Editing a minibinder against a Selenomonas DUF4367 protein

The target was a DUF4367 domain-containing protein from Selenomonas, possibly one domain of it.

Target sequence: MMEPIVSASKKHAAALLAACLLASGSFGSAAAKSASPAVGMPNPMVEYASVHEASQAAGFTPLYLPEISGYHVSNAFVISKNLVDIRYTRDGEPGKTLTLRTAPAKRQQTKDISGIYGVKWLQRNIDDTTVFMAKVPAESKACHDGYAAYWQQDGMLFSAYAENISEAEFTHLLKDGLLDLSRIYF

Starting binder: MSEVEELKKEIAEALEELVEEAGEDIDEIFFGIALRVLEKSKNKKLARMILKSTYKETKEAIEKLLQ

Every structure and binding outcome described here was computed rather than measured.

Variant 1. The way I see it, the binder edit E57->P was a large predicted loss for binding against the starting design, our first baseline. E57 sat in the binder's third helix and had no lasting contact with the target, yet with proline there the complex could not be modelled with confidence. Proline lacks the backbone NH that a helix needs for its hydrogen bonds. I suspect it distorted this helix, whose other residues rested against the target's I184 and Y185.

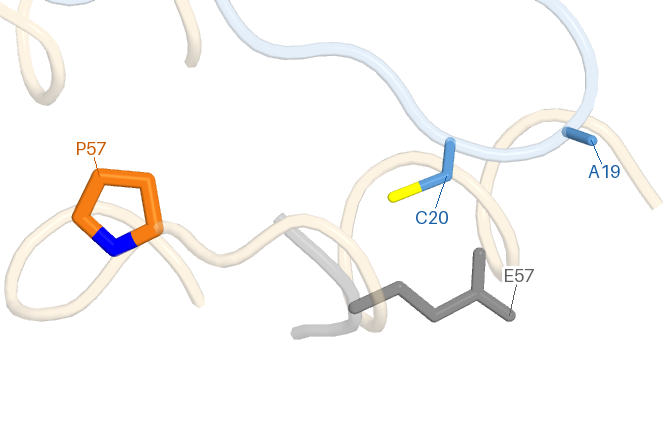
E57->P is laid onto the earlier pose near target A19 and C20, with the old side chain gray, the new one orange and target residues blue. Throughout, dashed lines are the polar contacts of just the one model drawn; the text counts only contacts that most of the models share.

Variant 2. What L35->I + Y55->R did to predicted binding was weaken it sharply. L35, in the binder's second helix, had nestled against the target's P66, I68 and L181, while Y55, in the third, had leaned on target Y185. No reliable pose emerged after the edits. Isoleucine branches closer to the backbone than leucine and may have fitted that hydrophobic patch poorly, and arginine replaced an aromatic ring with a charge. Either could have been responsible.

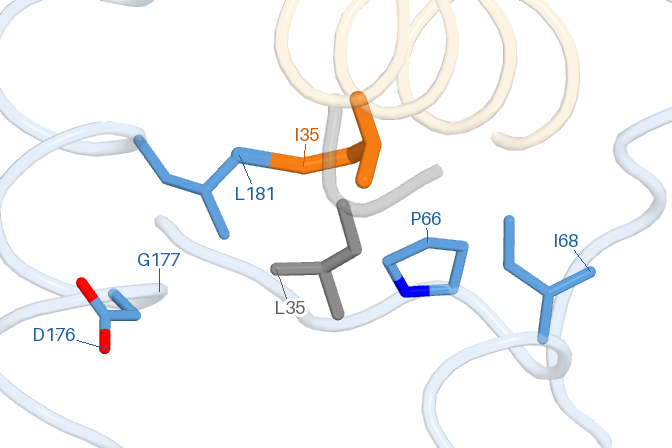
L35->I is shown with target P66, I68, D176, G177 and L181.

Variant 3. R36->I probably impaired binding, going by the prediction. R36, on the second helix, had lain against the target's I68, and the variant had no dependable placement on the target. It is tempting to pair one isoleucine with another, but arginine offers a long, flexible hydrocarbon stem beneath its charge. A shorter, stiffer side chain may not have reproduced that contact.

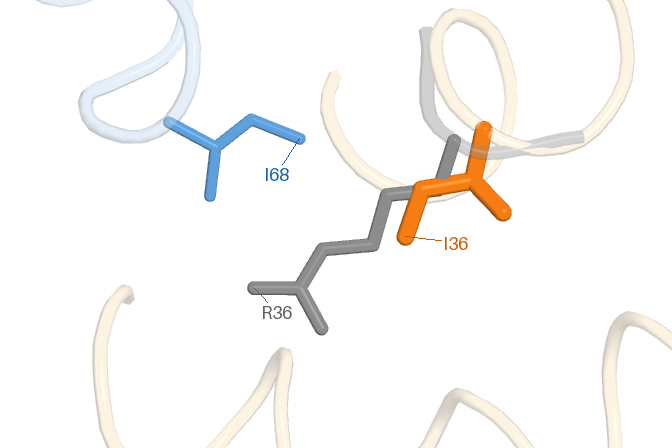
R36->I is shown beside target I68.

Variant 4. As I see it, G32->L + T54->M was a heavy loss for predicted binding. G32, in the second helix, had only grazed the target's P66 and I68, and T54, in the third, had touched target L21. Both edits added bulk, and the resulting pose was too uncertain to read. A glycine facing the target can let a helix come close, so leucine may have crowded that approach, although the methionine could also have done the damage.

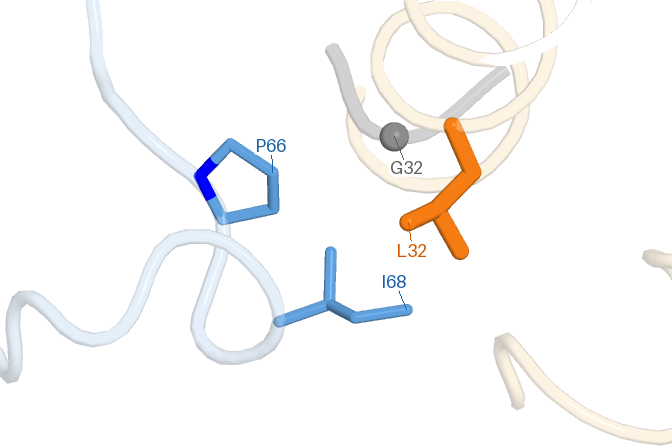
G32->L is shown with target P66 and I68.

Variant 5. What L35->M + E57->R did to binding, in the model, was weaken it greatly. Again the leucine against target P66, I68 and L181 was replaced, this time by an unbranched and more flexible side chain. The other edit reversed the charge at a position with no stable target contact. No trustworthy pose resulted. I lean toward a poorer fit at position 35, but the paired edits leave that unproven, and the starting design remained the baseline.

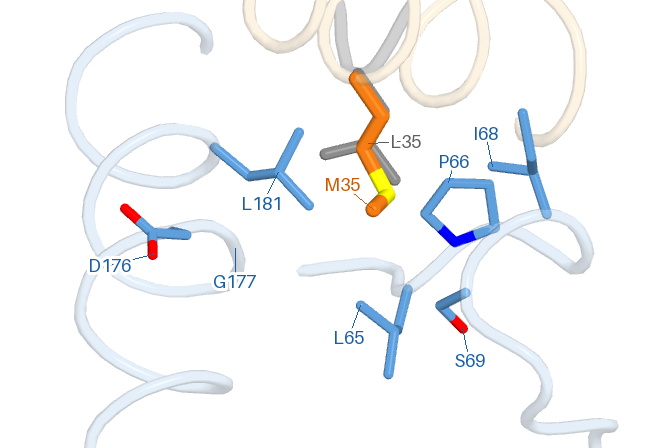
L35->M is shown among target L65, P66, I68, S69, D176, G177 and L181.

Variant 6. F31->W + L65->K probably improved binding, and the predicted gain was large. F31, on the second helix, had sat among the target's L63, Y64, P66, L181 and Y185. Tryptophan kept those neighbors and also reached target F186, as a broader ring might in a hydrophobic, partly aromatic pocket. The binder's position 65, near the end of the third helix, had no persistent target contact before or after.

The pose shifted as well. Binder K44 formed a salt bridge with target D176, and binder K52 donated a hydrogen bond to the backbone of target R183. The ring offered the more visible explanation, but I cannot divide the credit between the edits. Both went into the new baseline.

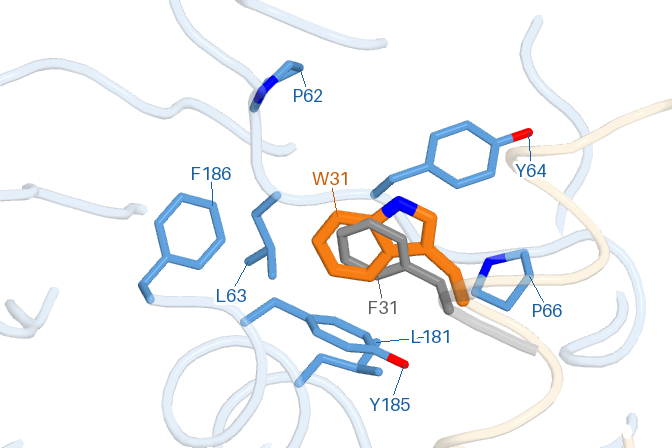
F31->W is shown among target P62, L63, Y64, P66, L181, Y185 and F186.

Variant 7. To my eye, W31->M was a predicted loss for binding. Methionine still touched the target's Y64, P66, L181 and Y185, but it let go of L63 and F186. Nearby, binder E28 lost its hydrogen bond to target Y64, and the backbone of binder F30 lost its bond to target Y185. New hydrogen bonds from binder D25 to target Y64 and from binder D27 to target Y185 evidently did not compensate. I infer that a flat aromatic ring filled this pocket better than a slender hydrophobic chain.

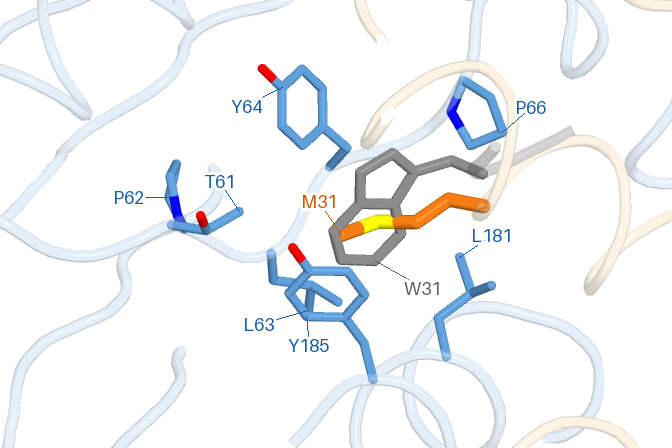
W31->M is shown among target T61, P62, L63, Y64, P66, L181 and Y185.

Variant 8. What L38->D did to predicted binding was weaken it severely. L38, on the second helix, had rested on the target's D180 and I184, and with aspartate the binder found no convincing pose. The likely cost was twofold: the edit took hydrophobic cover from I184 and set a negative charge beside the already negative D180.

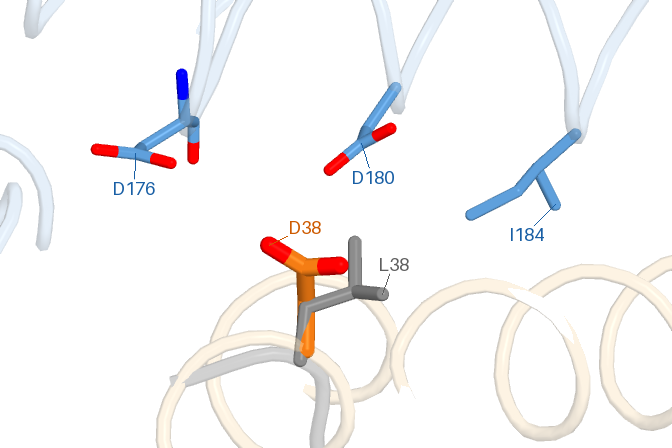
L38->D is laid onto the earlier pose beside target D176, D180 and I184.

Variant 9. L51->R probably impaired binding, by a wide predicted margin. L51 lay in the third helix and met the target's I184, the same residue that L38 approached from the second helix. With arginine, the placement became unreliable. A charged group is costly to bury, and this one may have disturbed either the contact with I184 or the packing between the binder's own helices.

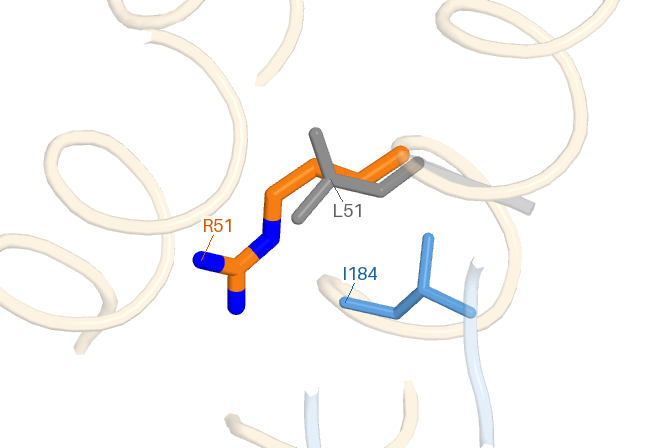
L51->R is laid onto the earlier pose next to target I184.

Variant 10. The way I read it, L51->K was also a large predicted loss for binding. Lysine is slimmer than arginine, but it likewise left no credible pose in place of leucine's contact with target I184. Taken together, the results suggested that this position needed a nonpolar side chain, and that a hydrocarbon stem ending in a charge was no substitute.

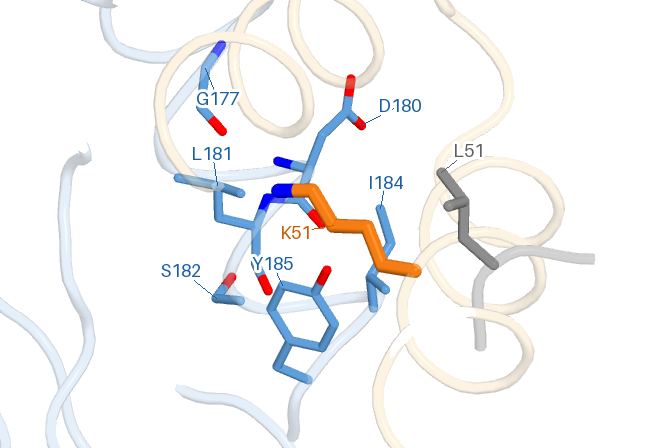
L51->K is laid onto the earlier pose with target G177, D180, L181, S182, I184 and Y185.

Variant 11. What F30->K + L35->W did to modelled binding was weaken it markedly. F30, on the second helix, had lain against target Y185 and hydrogen-bonded to it through its backbone, whereas lysine held no regular contact. Tryptophan at 35 kept the target's P66, I68 and L181 and added its L65, S69 and G177.

That wider footprint came with a shifted pose. Binder L18 and R36 picked up target I68, but binder W31 lost target F186, A34 lost target Y185, and K44 lost its salt bridge to target D176. The bulky ring may have levered the helix out of place, or the missing F30 ring may have loosened it. Touching more of the target at one position did not make a better design.

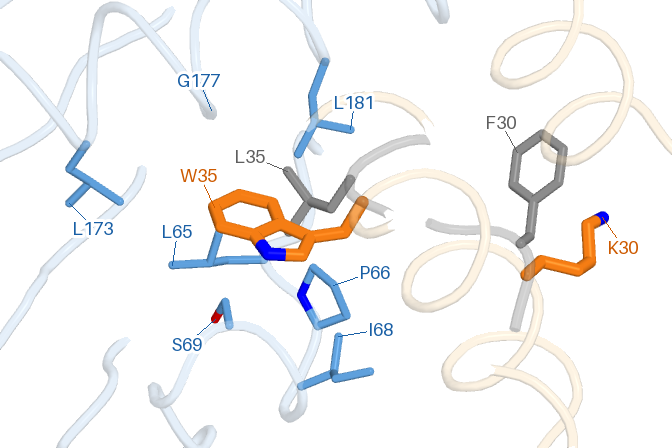
L35->W, made together with F30->K, is shown with target L65, P66, I68, S69, L173, G177 and L181.

Variant 12. Y55->K probably improved binding, according to the prediction. The tyrosine had simply leaned on target Y185. Lysine preserved that contact and added a hydrogen bond to the same residue's backbone, plausibly because its stem could lie along the ring while its amino group reached a carbonyl.

Around it, binder D27 and K59 gained hydrogen bonds to target Y185, binder F30 reached target I184, and binder E28 no longer sat close to the like charge of target E67. F30's backbone bond and A34's contact with Y185 were given up. This single edit was carried into the baseline.

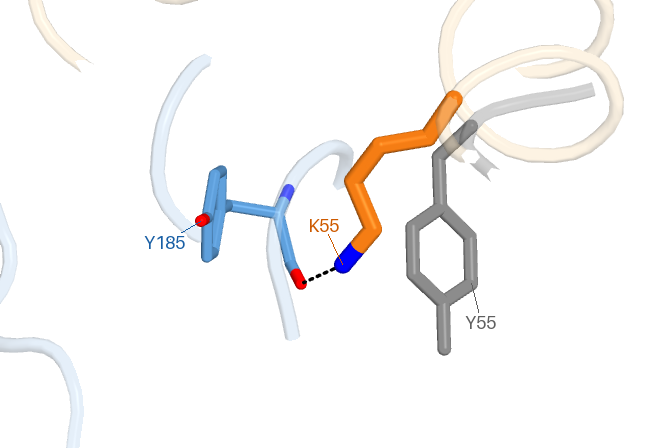
Y55->K is shown against target Y185.

Variant 13. As I see it, W31->F was a large loss for predicted binding. Tryptophan had spanned the target's L63, Y64, P66, L181, Y185 and F186, and restoring the original phenylalanine left no pose worth interpreting. The smaller ring may have anchored this particular sequence less securely. Still, phenylalanine had occupied the pocket in the starting design, so it was not inherently a misfit.

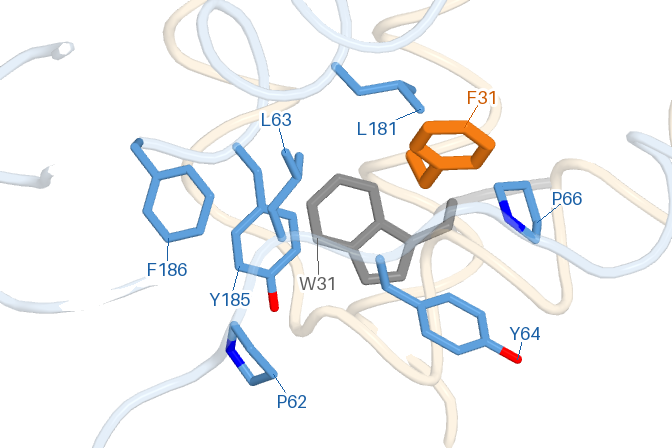
W31->F is laid onto the earlier pose among target P62, L63, Y64, P66, L181, Y185 and F186.

Variant 14. What K45->G + K55->I did to predicted binding was weaken it considerably. Both positions lay in the third helix. K45 had only brushed target D128, and glycine kept no contact there. Isoleucine at 55 touched target I184 and Y185, but its side chain could not make lysine's hydrogen bond to the Y185 backbone. Binder D27 also lost its bond to Y185, and binder E28 again came close to target E67. The lost polar contacts may explain the result, though glycine could also have destabilized the helix.

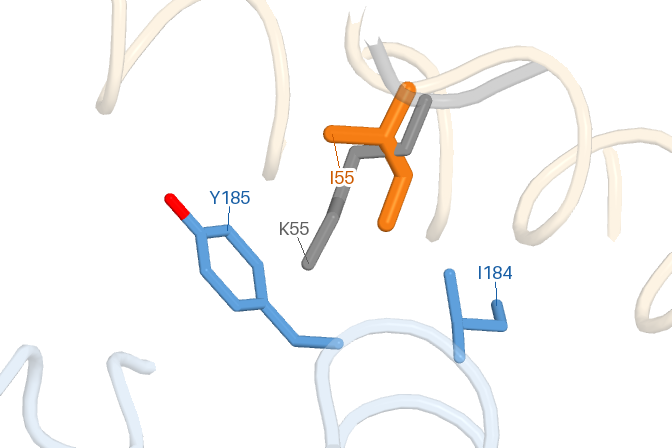
K55->I is shown with target I184 and Y185.

Variant 15. L15->V + W31->F probably improved binding, the prediction said. Position 15, in the first helix, had no sustained target contact as leucine or valine in this comparison. Phenylalanine now reached all of tryptophan's partners, including target F186. Binder D25, in a loop, gained packing and a hydrogen bond with target H52, and binder D27 bonded to target T61. Binder E28 gave up its contact with target P66 and its hydrogen bonds to target Y64 and the E67 backbone.

W31->F alone had fared far worse on this same baseline, so L15->V made the difference in the presence of phenylalanine. The contacts at 15 do not tell us why. Perhaps the smaller side chain changed how the binder's helices settled together. Both edits entered the baseline.

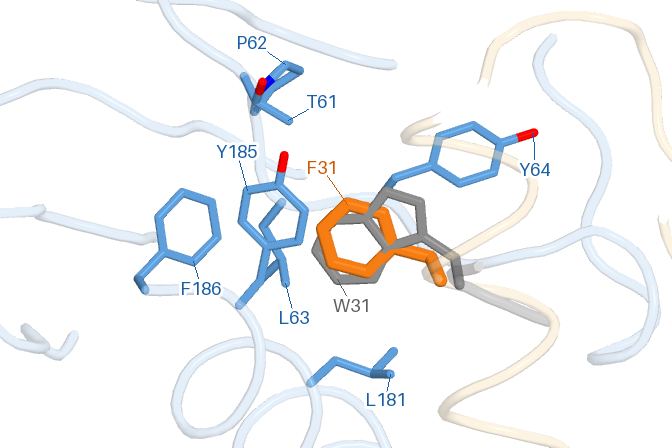
W31->F is shown among target T61, P62, L63, Y64, L181, Y185 and F186.

Variant 16. To my mind, E28->Q + K55->T was a predicted loss for binding. E28, early in the second helix, had touched the target's V51 and Y64, and glutamine retained only Y64. Threonine at 55 lost both the packing and the backbone hydrogen bond at target Y185, and merely skimmed target I184. It was polar but presumably too short to do lysine's job, although the edit at 28 may have shared the blame.

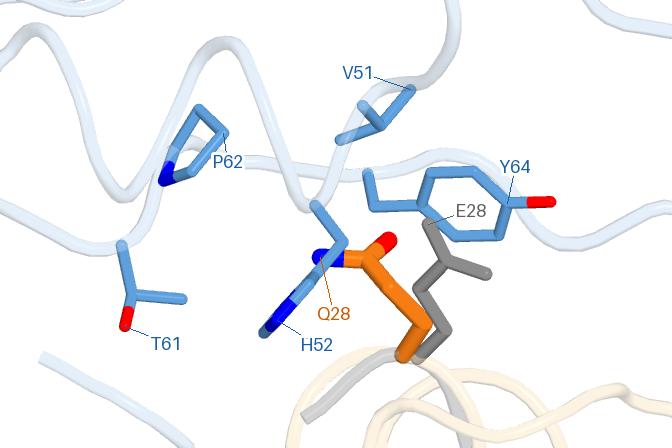
E28->Q is shown with target V51, H52, T61, P62 and Y64.

Variant 17. What K52->S + K59->A did to computed binding was weaken it drastically. K52 had formed a salt bridge with target D154, hydrogen-bonded to the backbone of target R183 and lain against target I184. K59, farther along the third helix, had bonded to target Y185. Neither short replacement maintained a target contact, and the binder took a different pose. I infer that these long, charged side chains helped hold the helix in position, though their separate contributions were not resolved.

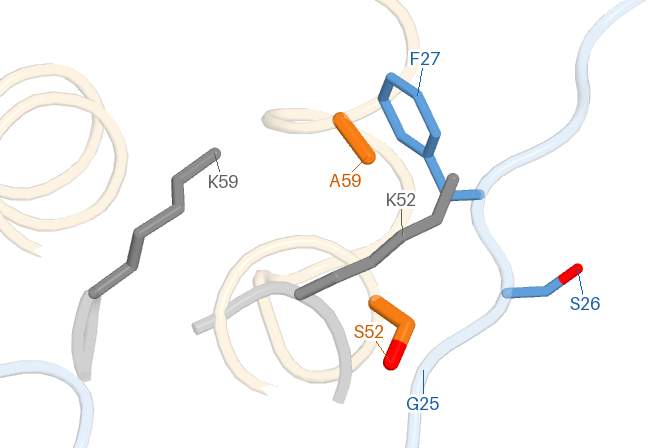
K52->S + K59->A is shown with the old binder laid onto the new pose, near target G25, S26 and F27.

The best design overall was variant 15, which was predicted to bind far better than the start and had a confidently modelled interface. Its net edits were L15->V + Y55->K + L65->K, with position 31 back at phenylalanine.

Final binder: MSEVEELKKEIAEAVEELVEEAGEDIDEIFFGIALRVLEKSKNKKLARMILKSTKKETKEAIEKKLQ

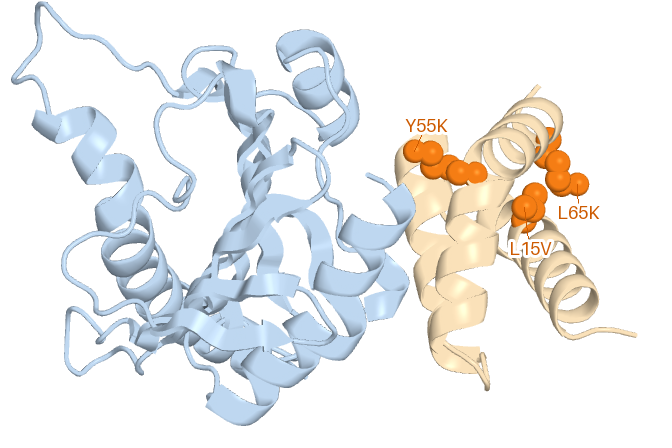
The whole final complex is shown with the target pale blue, the binder pale orange and the side chains that differ from the start as orange spheres.

So what did this target want? The predictions favored a hydrophobic center supplied mainly by the binder's second helix. Position 31 called for an aromatic ring among target L63, Y64, P66, L181, Y185 and F186, with the choice of phenylalanine or tryptophan depending on the rest of the binder. Leucines at 38 and 51 covered target I184, and F30 lay against target I184 and Y185. Leucine was also retained at 35, against target P66, I68 and S69, although its replacements were only tested alongside other edits.

Around that center, the predictions favored long lysines on the third helix: K52 toward target D154 and the R183 backbone, and K55 and K59 toward target Y185. Binder R48 paired with target D180, while binder D25 and D27 hydrogen-bonded to target H52 and T61 at the other edge.

They disfavored aspartate at 38, positive charge at 51, methionine at 31, isoleucine at 36 and proline within the third helix. With less certainty, since the edits came in pairs, they also argued against added bulk at 32 or 35 and against shortening the interface lysines. Even a position away from the target, such as 15, could change which side chain the predictions favored at the interface.